Student: One glutamate on a target helix meets three consecutive residues of the starting antibody's CDR-H3. What are these molecules?

Tutor: The target is a VRR-NUC domain-containing protein, possibly just one domain of it, and the binder is an Fv. All structures and binding effects here are computational predictions, not measurements.

Student: The target sequence is: MTPEAKVKRKITAKLKEMGAYYFYPMTGGYGRSGVPDIIGCYKSRFFGIEVKAGKNKPTALQMKNLREIEEQGGLALVVNEDNVSHIEEFLR

The starting Fv is: VH: EVQLQQSGPELVKPGASVKISCKASGYIFLFFDMNWVKQSHGKNLEWIGLIKIADGETRYNQKFKGKATLTVDKSSRTAYMELLSLTSEDSAVYYCARFSQLMRGLNVWGAGTTVTVSS VL: DIQMTQTTSSLSASLGDRVTISCRASQDLKFGLHWYQQKPDGTVNLLIFYIDYLDSGVPSRFSGSGSGTDYSLTISNLEQEDIATYFCQQSYYTPMTFGGGTKLEIK

Backbone model:
């Protein structure tokens, strides 16, 4: 299991525990590029989470998608090993 | 374009109060917290506090409790900070700044409001 | 409160130089270290967030680095427009706190 996949499983374990609705968007080349790894809704608020491992950072396209989510009132997050424990606090 | 327009400079006497404003444009005001930052002597930056626009909830740096009061008028998209019982230590430039949860940082700043407390 | 220290309060350099501005925190900041640029007219812009991510529109001659308690902002190939004061800031702990700033002047 890759380091990023380990972080992703920790995030979704937290989301499941919180009762959040979430899914992994699959674009198949026909959808929007650079969408967050996890998209969902928690207590009436749309969220998108970009999952990273170590010092990896979002691409410019991924960041563009995250900024658009935030500007529309959603929660846009970049999560790695260092902040995954705070996910519930971020989504509150 | 996202902008924060602050009120003009203030020259005030010790013991008085002052209320400065920060008008937001170019984004949906309700979706972002407004923060205030003090800059003393052209250098030292201190976080004063924030107001959540949606419900008016405030959080203050303990150092500024009792000195600063943060309010908002949603209909005019304007945040306010009132400084009470002014002394020479309150002479500073005061900035409003929008917080981005994505960046966890202050991504848009006003131009600042200079407050000068003169005896 | 988290102490943020920029030991160099001012520095002078020539156009085209490479400079590094240091920032030290009293505790591990994890991800939560940012850099701001304050121009001489007082205008403040977010420059770098999350240690090393350049904000939109920031020239690639700016870079950030560091981990734990030690962080740096590097400016390569200095230009006239880089005359400014640079502040590090942490937002991992409440209250958020700033370094004392490093004023950059060009000879």
């Amino acid at each position: 299991m890759t380091p990023e996949a380990k972080v992703k499983r920790k995030i979704t374990a937290k989301l499941k525990e919180m009762g959040a609705y979430y899914f992994y968007p699959m674009t198949g080349g026909y959808g929007r590029s650079g969408v967050p790894d996890i998209i969902g809704c928690y207590k009436s608020r749309f969220f998108g989470i970009e999952v990273k491992a170590g010092k990896n950072k979002p691409t410019a396209l991924q960041m563009k998608n995250l900024r658009e989510i935030e500007e529309q009132g959603g929660l846009a997050l970049v999560v790695n090993e260092d902040n995954v424990s705070h996910i519930e606090e971020f989504l509150r | 374009e996202v902008q924060l327009q602050q009120s003009g400079p203030e020259l005030v006497k010790p013991g008085a109060s002052v209320k400065i404003s920060c008008k937001a444009s170019g984004y949906i005001f309700l979706f972002f917290d407004m923060n205030w930052v003090k800059q003393s002597h052209g250098k030292n930056l201190e976080w004063i506090g924030l107001i959540k626009i949606a419900d008016g909830e405030t959080r203050y740096n303990q150092k500024f409790k009792g000195k600063a009061t943060l309010t908002v008028d949603k209909s005019s998209r304007t945040a306010y900070m009132e400084l009470l019982s002014l002394t020479s230590e309150d002479s500073a430039v005061y900035y409003c700044a929008r917080f981005s949860q994505l960046m966890r940082g202050l991504n848009v700043w006003g131009a600042g409001t200079t407050v000068t407390v003169s005896s | 409160d988290i102490q943020m220290t920029q030991t160099t309060s001012s520095l002078s350099a020539s156009l085209g130089d490479r400079v590094t501005i240091s920032c030290r925190a009293s505790q591990d900041l994890k991800f939560g270290l940012h850099w701001y640029q304050q121009k001489p007219d007082g205008t403040v812009n977010l420059l770098i967030f999350y240690i090393d991510y350049l904000d939109s529109g920031v020239p690639s001659r700016f870079s950030g680095s560091g981990s734990g308690t030690d962080y740096s902002l590097t400016i390569s190939n200095l230009e006239q427009e880089d005359i400014a004061t640079y502040f590090c800031q942490q937002s991992y702990y409440t209250p958020m706190t700033f370094g004392g700033g490093t004023k950059l002047e060009i000879k």

Tutor: That glutamate is E70. Numbering is sequential along each chain; binder residues carry VH or VL, and bare ones are the target's.

Student: VH S100 hydrogen-bonds to E70, while VH L102 lies against M63, L66, R67 and A76. Are VH S100->Y and VH L102->I together likely to hurt the interaction?

Tutor: Yes, probably severely. The tyrosine bonds to R67 and E71, but the isoleucine leaves M63, and contacts with F90, N80 and D82 disappear. Added bulk may shift the binder, though neither substitution is isolated.

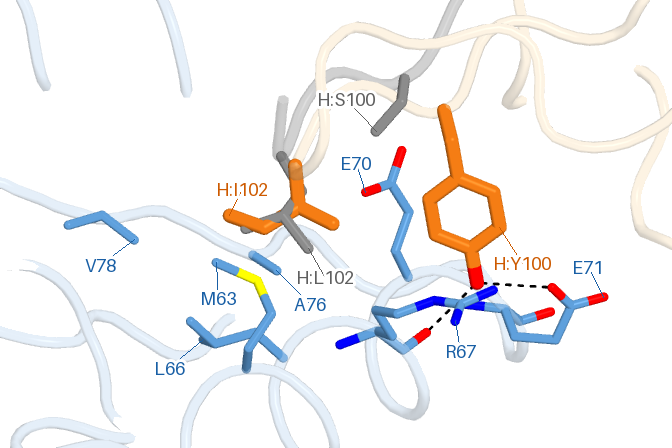
VH S100->Y and VH L102->I near M63, R67 and E70, with old side chains gray, new ones orange and the target blue. In every panel, a dashed line is a polar contact in that particular model; the discussion ignores those that don't recur across predictions.

Student: VH K52 has no steady contact, and VH Q101 bonds to E70 through its backbone. Is VH K52->Y with VH Q101->R predicted to bind more strongly?

Tutor: Yes, it appears to, and becomes the current lead. The tyrosine bonds to E89 and touches R92; the arginine reaches L75 and the backbone of F90 and R92. VH D55 also pairs with R92. Gripping the target's C-terminus probably outweighs lost E71 contacts.

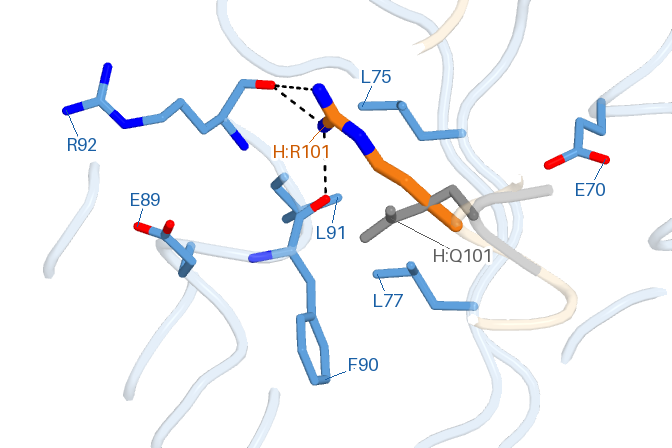
VH Q101->R beside E70, L75, F90 and R92.

Student: VH D55 has that salt bridge, while VL Y53 touches K57 and M63 and bonds to the P58 backbone. What do you predict for VH D55->T with VL Y53->H?

Tutor: Complex formation is predicted to be strongly disfavoured. Neutral threonine loses R92, and histidine keeps only K57. Either loss could be responsible.

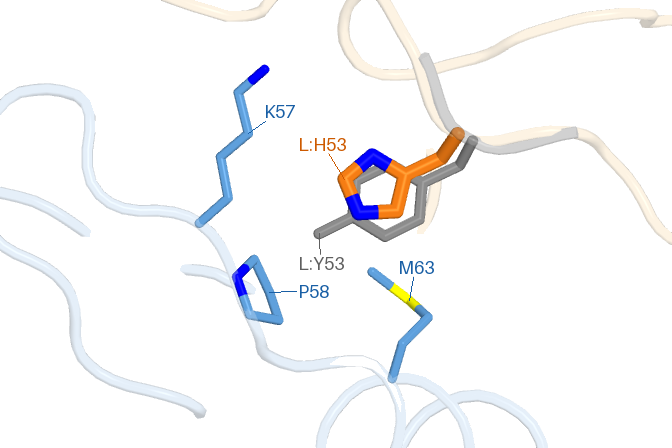
VL Y53->H beside K57, P58 and M63.

Student: Does replacing that tyrosine alone, with VL Y53->N, outperform the current lead?

Tutor: No, it is predicted to underperform by far. Asparagine makes no steady contact, and VL Y50 loses its bond to K57. It is probably too short and polar for this surface.

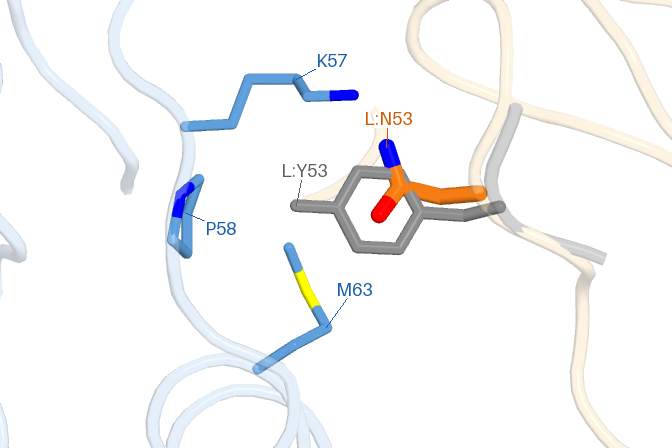
VL Y53->N beside K57, P58 and M63.

Student: VH I28 has no steady contact. Does binding get better or worse with VH I28->P?

Tutor: Most likely neither, so the current lead stays. Proline only grazes E71 and G73, probably too lightly to matter.

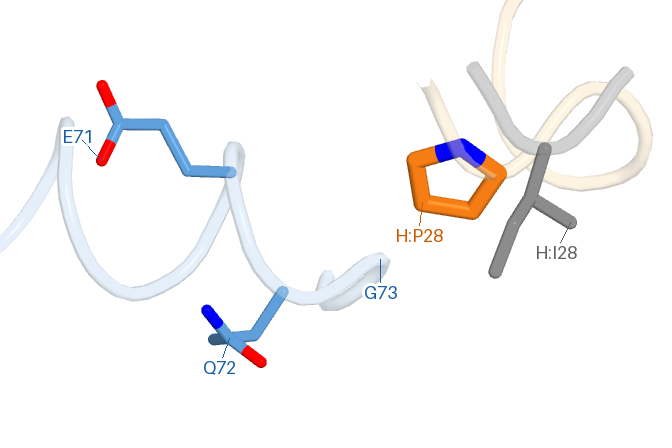
VH I28->P near E71, Q72 and G73.

Student: Returning to the tyrosine against K57, P58 and M63, is VL Y53->V likely to hurt?

Tutor: Yes, it likely does. Valine is nonpolar but holds none of those contacts, suggesting that reach matters here.

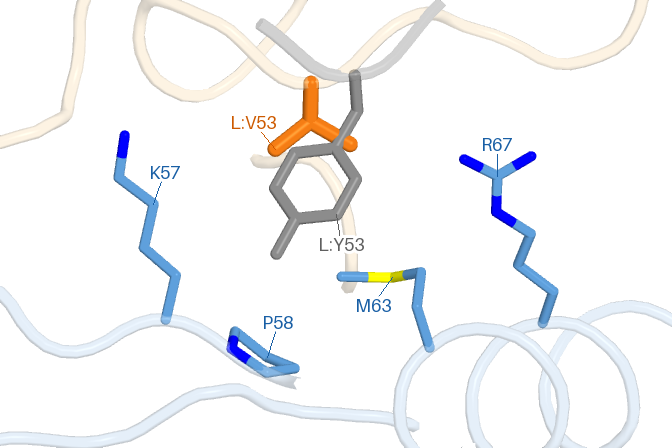
VL Y53->V near K57, P58 and M63.

Student: VH R101 reaches L75, F90 and R92, and VL D52 forms a salt bridge with K57. Is VH R101->Y with VL D52->Q predicted to bind more strongly?

Tutor: No, it appears weaker. Tyrosine keeps only the backbone bond to E70, and neighbouring bonds to E89 vanish. Glutamine trades the salt bridge for hydrogen bonds with G54 and K57. Losing either charge may contribute.

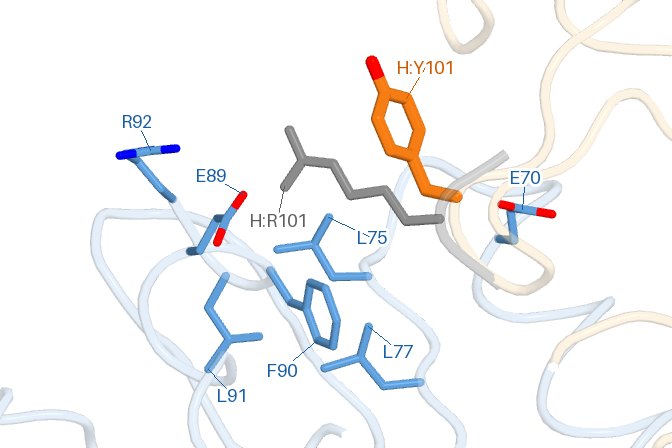
VH R101->Y near E70, L75, F90 and R92.

Student: VH Y52 bonds to E89 and rests against R92. What does VH Y52->R do to complex formation?

Tutor: It is predicted to be disfavoured. Arginine finds no steady partner, and VH D55 and VH E57 lose R92. As with the original lysine, a positive charge may sit poorly beside R92.

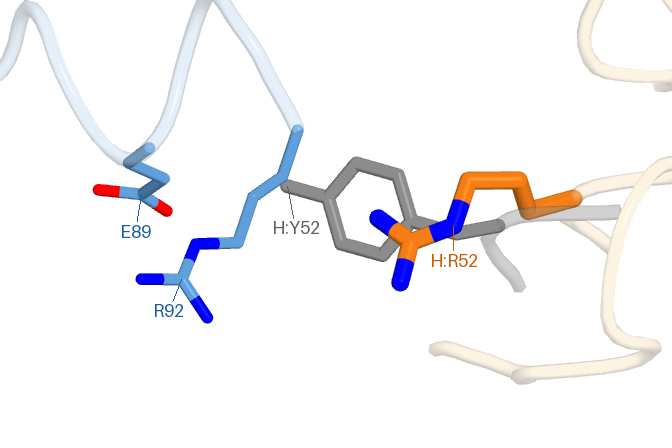
VH Y52->R near E89 and R92.

Student: VH S100 bonds to E70, and VL S56 just brushes R67. Does VH S100->R with VL S56->D outperform the current lead?

Tutor: No, it is predicted to fall far behind. The arginine pairs with E70 but approaches R67; the aspartate pairs with R67 but approaches E71. On this helix of mixed charges, repulsion may outweigh both new salt bridges.

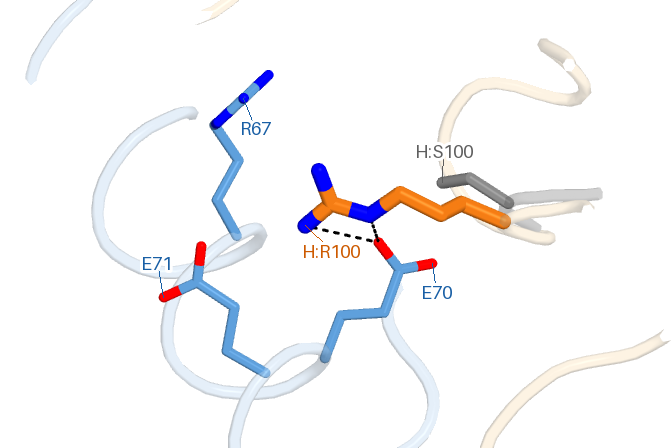
VH S100->R beside R67, E70 and E71.

Student: VL F31 touches K57 and V78, and VL Y53 still meets K57, P58 and M63. Is binding better or worse with VL F31->L and VL Y53->I?

Tutor: Better, most likely, and this becomes the current lead. Leucine lies along K55 and K57, isoleucine keeps K57, and VL Y50 takes over V78. Aliphatic groups may suit the lysines' hydrocarbon stems, but the contacts don't fully explain the gain, and neither substitution earns sole credit.

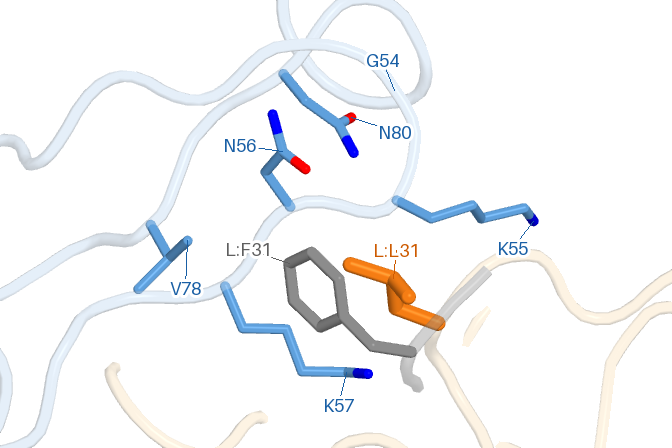
VL F31->L near K55, K57 and V78.

Student: VH F31 covers Q72 and G73. VH L102 still sits against M63, L66 and R67, with a backbone bond to A76. Will VH F31->W with VH L102->V hurt?

Tutor: Yes, probably. Tryptophan keeps both contacts and adds a backbone bond to R45, but valine loses R67 and the A76 bond. The shorter side chain may underfill this hydrophobic patch, though the tryptophan could share the blame.

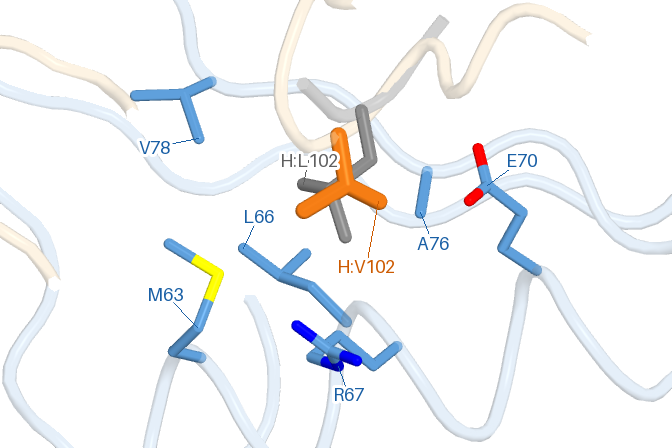
VH L102->V near M63, L66, R67 and A76.

Student: VL L31 lies along K55 and K57, and VL Y92 touches D82 and bonds to its backbone. Is VL L31->D with VL Y92->R predicted to bind more strongly?

Tutor: No, more weakly. Aspartate leaves the lysines to bond with N80, while arginine forms a salt bridge with D82. These exposed polar contacts may not repay the lost packing.

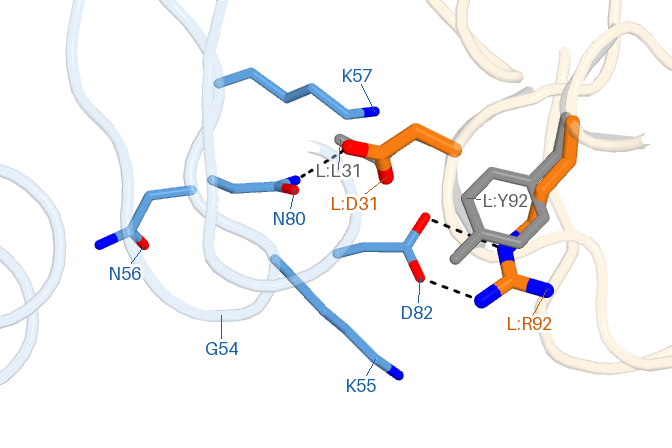
VL L31->D and VL Y92->R near K55, K57, N80 and D82.

Student: VH F31 still covers Q72 and G73. What do you predict for VH F31->G?

Tutor: Complex formation is predicted to be favoured, making this the current lead. Glycine itself hardly meets the target, but VH I28 takes over Q72 and G73, and the VH L30 backbone bonds to R45. Removing the ring probably lets the loop settle closer.

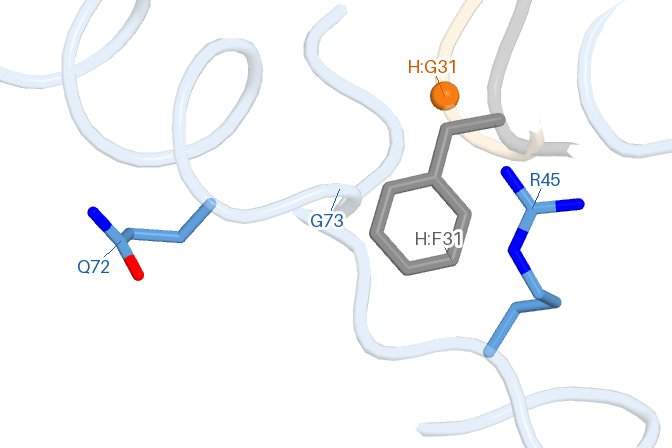
VH F31->G near R45, Q72 and G73.

Student: VH F32 rests against E70. Does VH F32->W outperform the current lead?

Tutor: No, predicted performance is on par, so it is not kept. Tryptophan meets the same residue while VH L30 loses R45; the larger ring seems to offer no net gain.

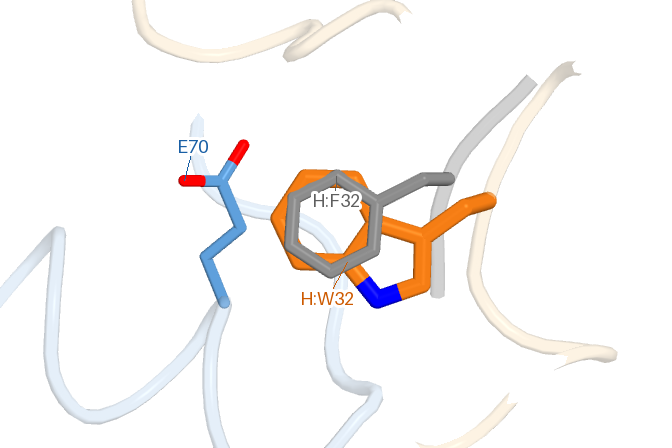
VH F32->W beside E70.

Student: VH Y52 holds E89 and R92, and VL L31 touches K55 and K57. Is binding better or worse with VH Y52->I and VL L31->W?

Tutor: Worse, most likely. Tryptophan spreads across K52, N56, K57 and V78, but isoleucine loses E89 and only skims R92, and VH L30 leaves R45. The missing tyrosine is a plausible but unproven cause.

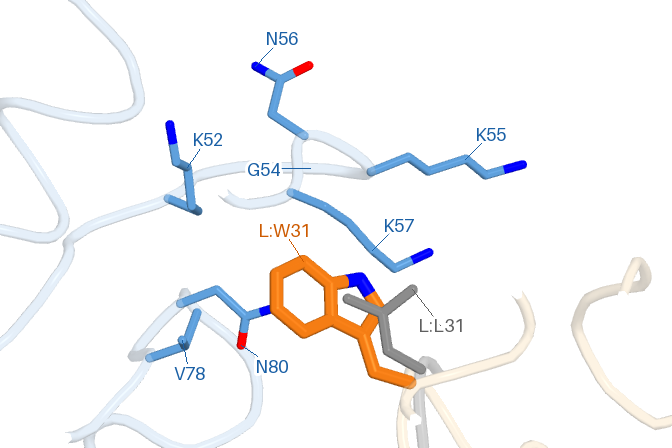
VL L31->W near K52, N56, K57 and V78.

Student: Which design is best overall?

Tutor: The one carrying VH F31->G, VH K52->Y, VH Q101->R, VL F31->L and VL Y53->I, predicted to bind far better than the start. Its sequence is: VH: EVQLQQSGPELVKPGASVKISCKASGYIFLGFDMNWVKQSHGKNLEWIGLIYIADGETRYNQKFKGKATLTVDKSSRTAYMELLSLTSEDSAVYYCARFSRLMRGLNVWGAGTTVTVSS VL: DIQMTQTTSSLSASLGDRVTISCRASQDLKLGLHWYQQKPDGTVNLLIFYIDILDSGVPSRFSGSGSGTDYSLTISNLEQEDIATYFCQQSYYTPMTFGGGTKLEIK

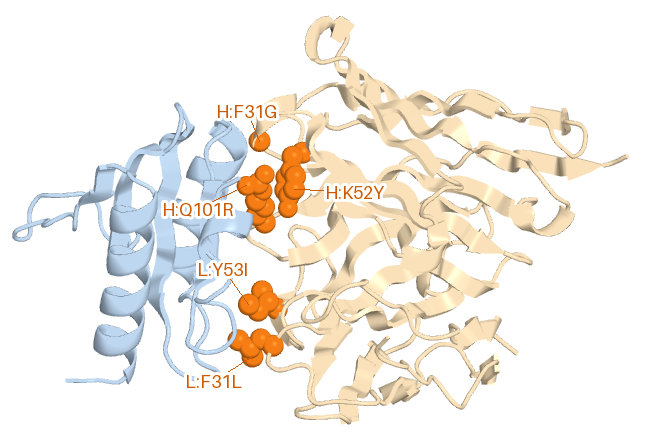
The final complex, with the target pale blue, the binder pale orange and side chains that differ from the start as orange spheres.

Student: What does this target want from a binder?

Tutor: The predictions favour a central leucine at VH 102 against M63, L66 and A76, with a small hydrogen-bonding serine at VH 100 for E70. Around E89, F90 and R92, they favour tyrosine at VH 52, arginine at VH 101 and acidic residues at VH 55 and VH 57. K57 suits aliphatic side chains at VL 31 and VL 53, plus aspartate at VL 52, while glycine at VH 31 seems to give its neighbours room.

They argue against a positive charge at VH 52, short side chains at VL 53 and, less certainly, bulk at VH 100 or new charges facing the helix that carries R67, E70 and E71.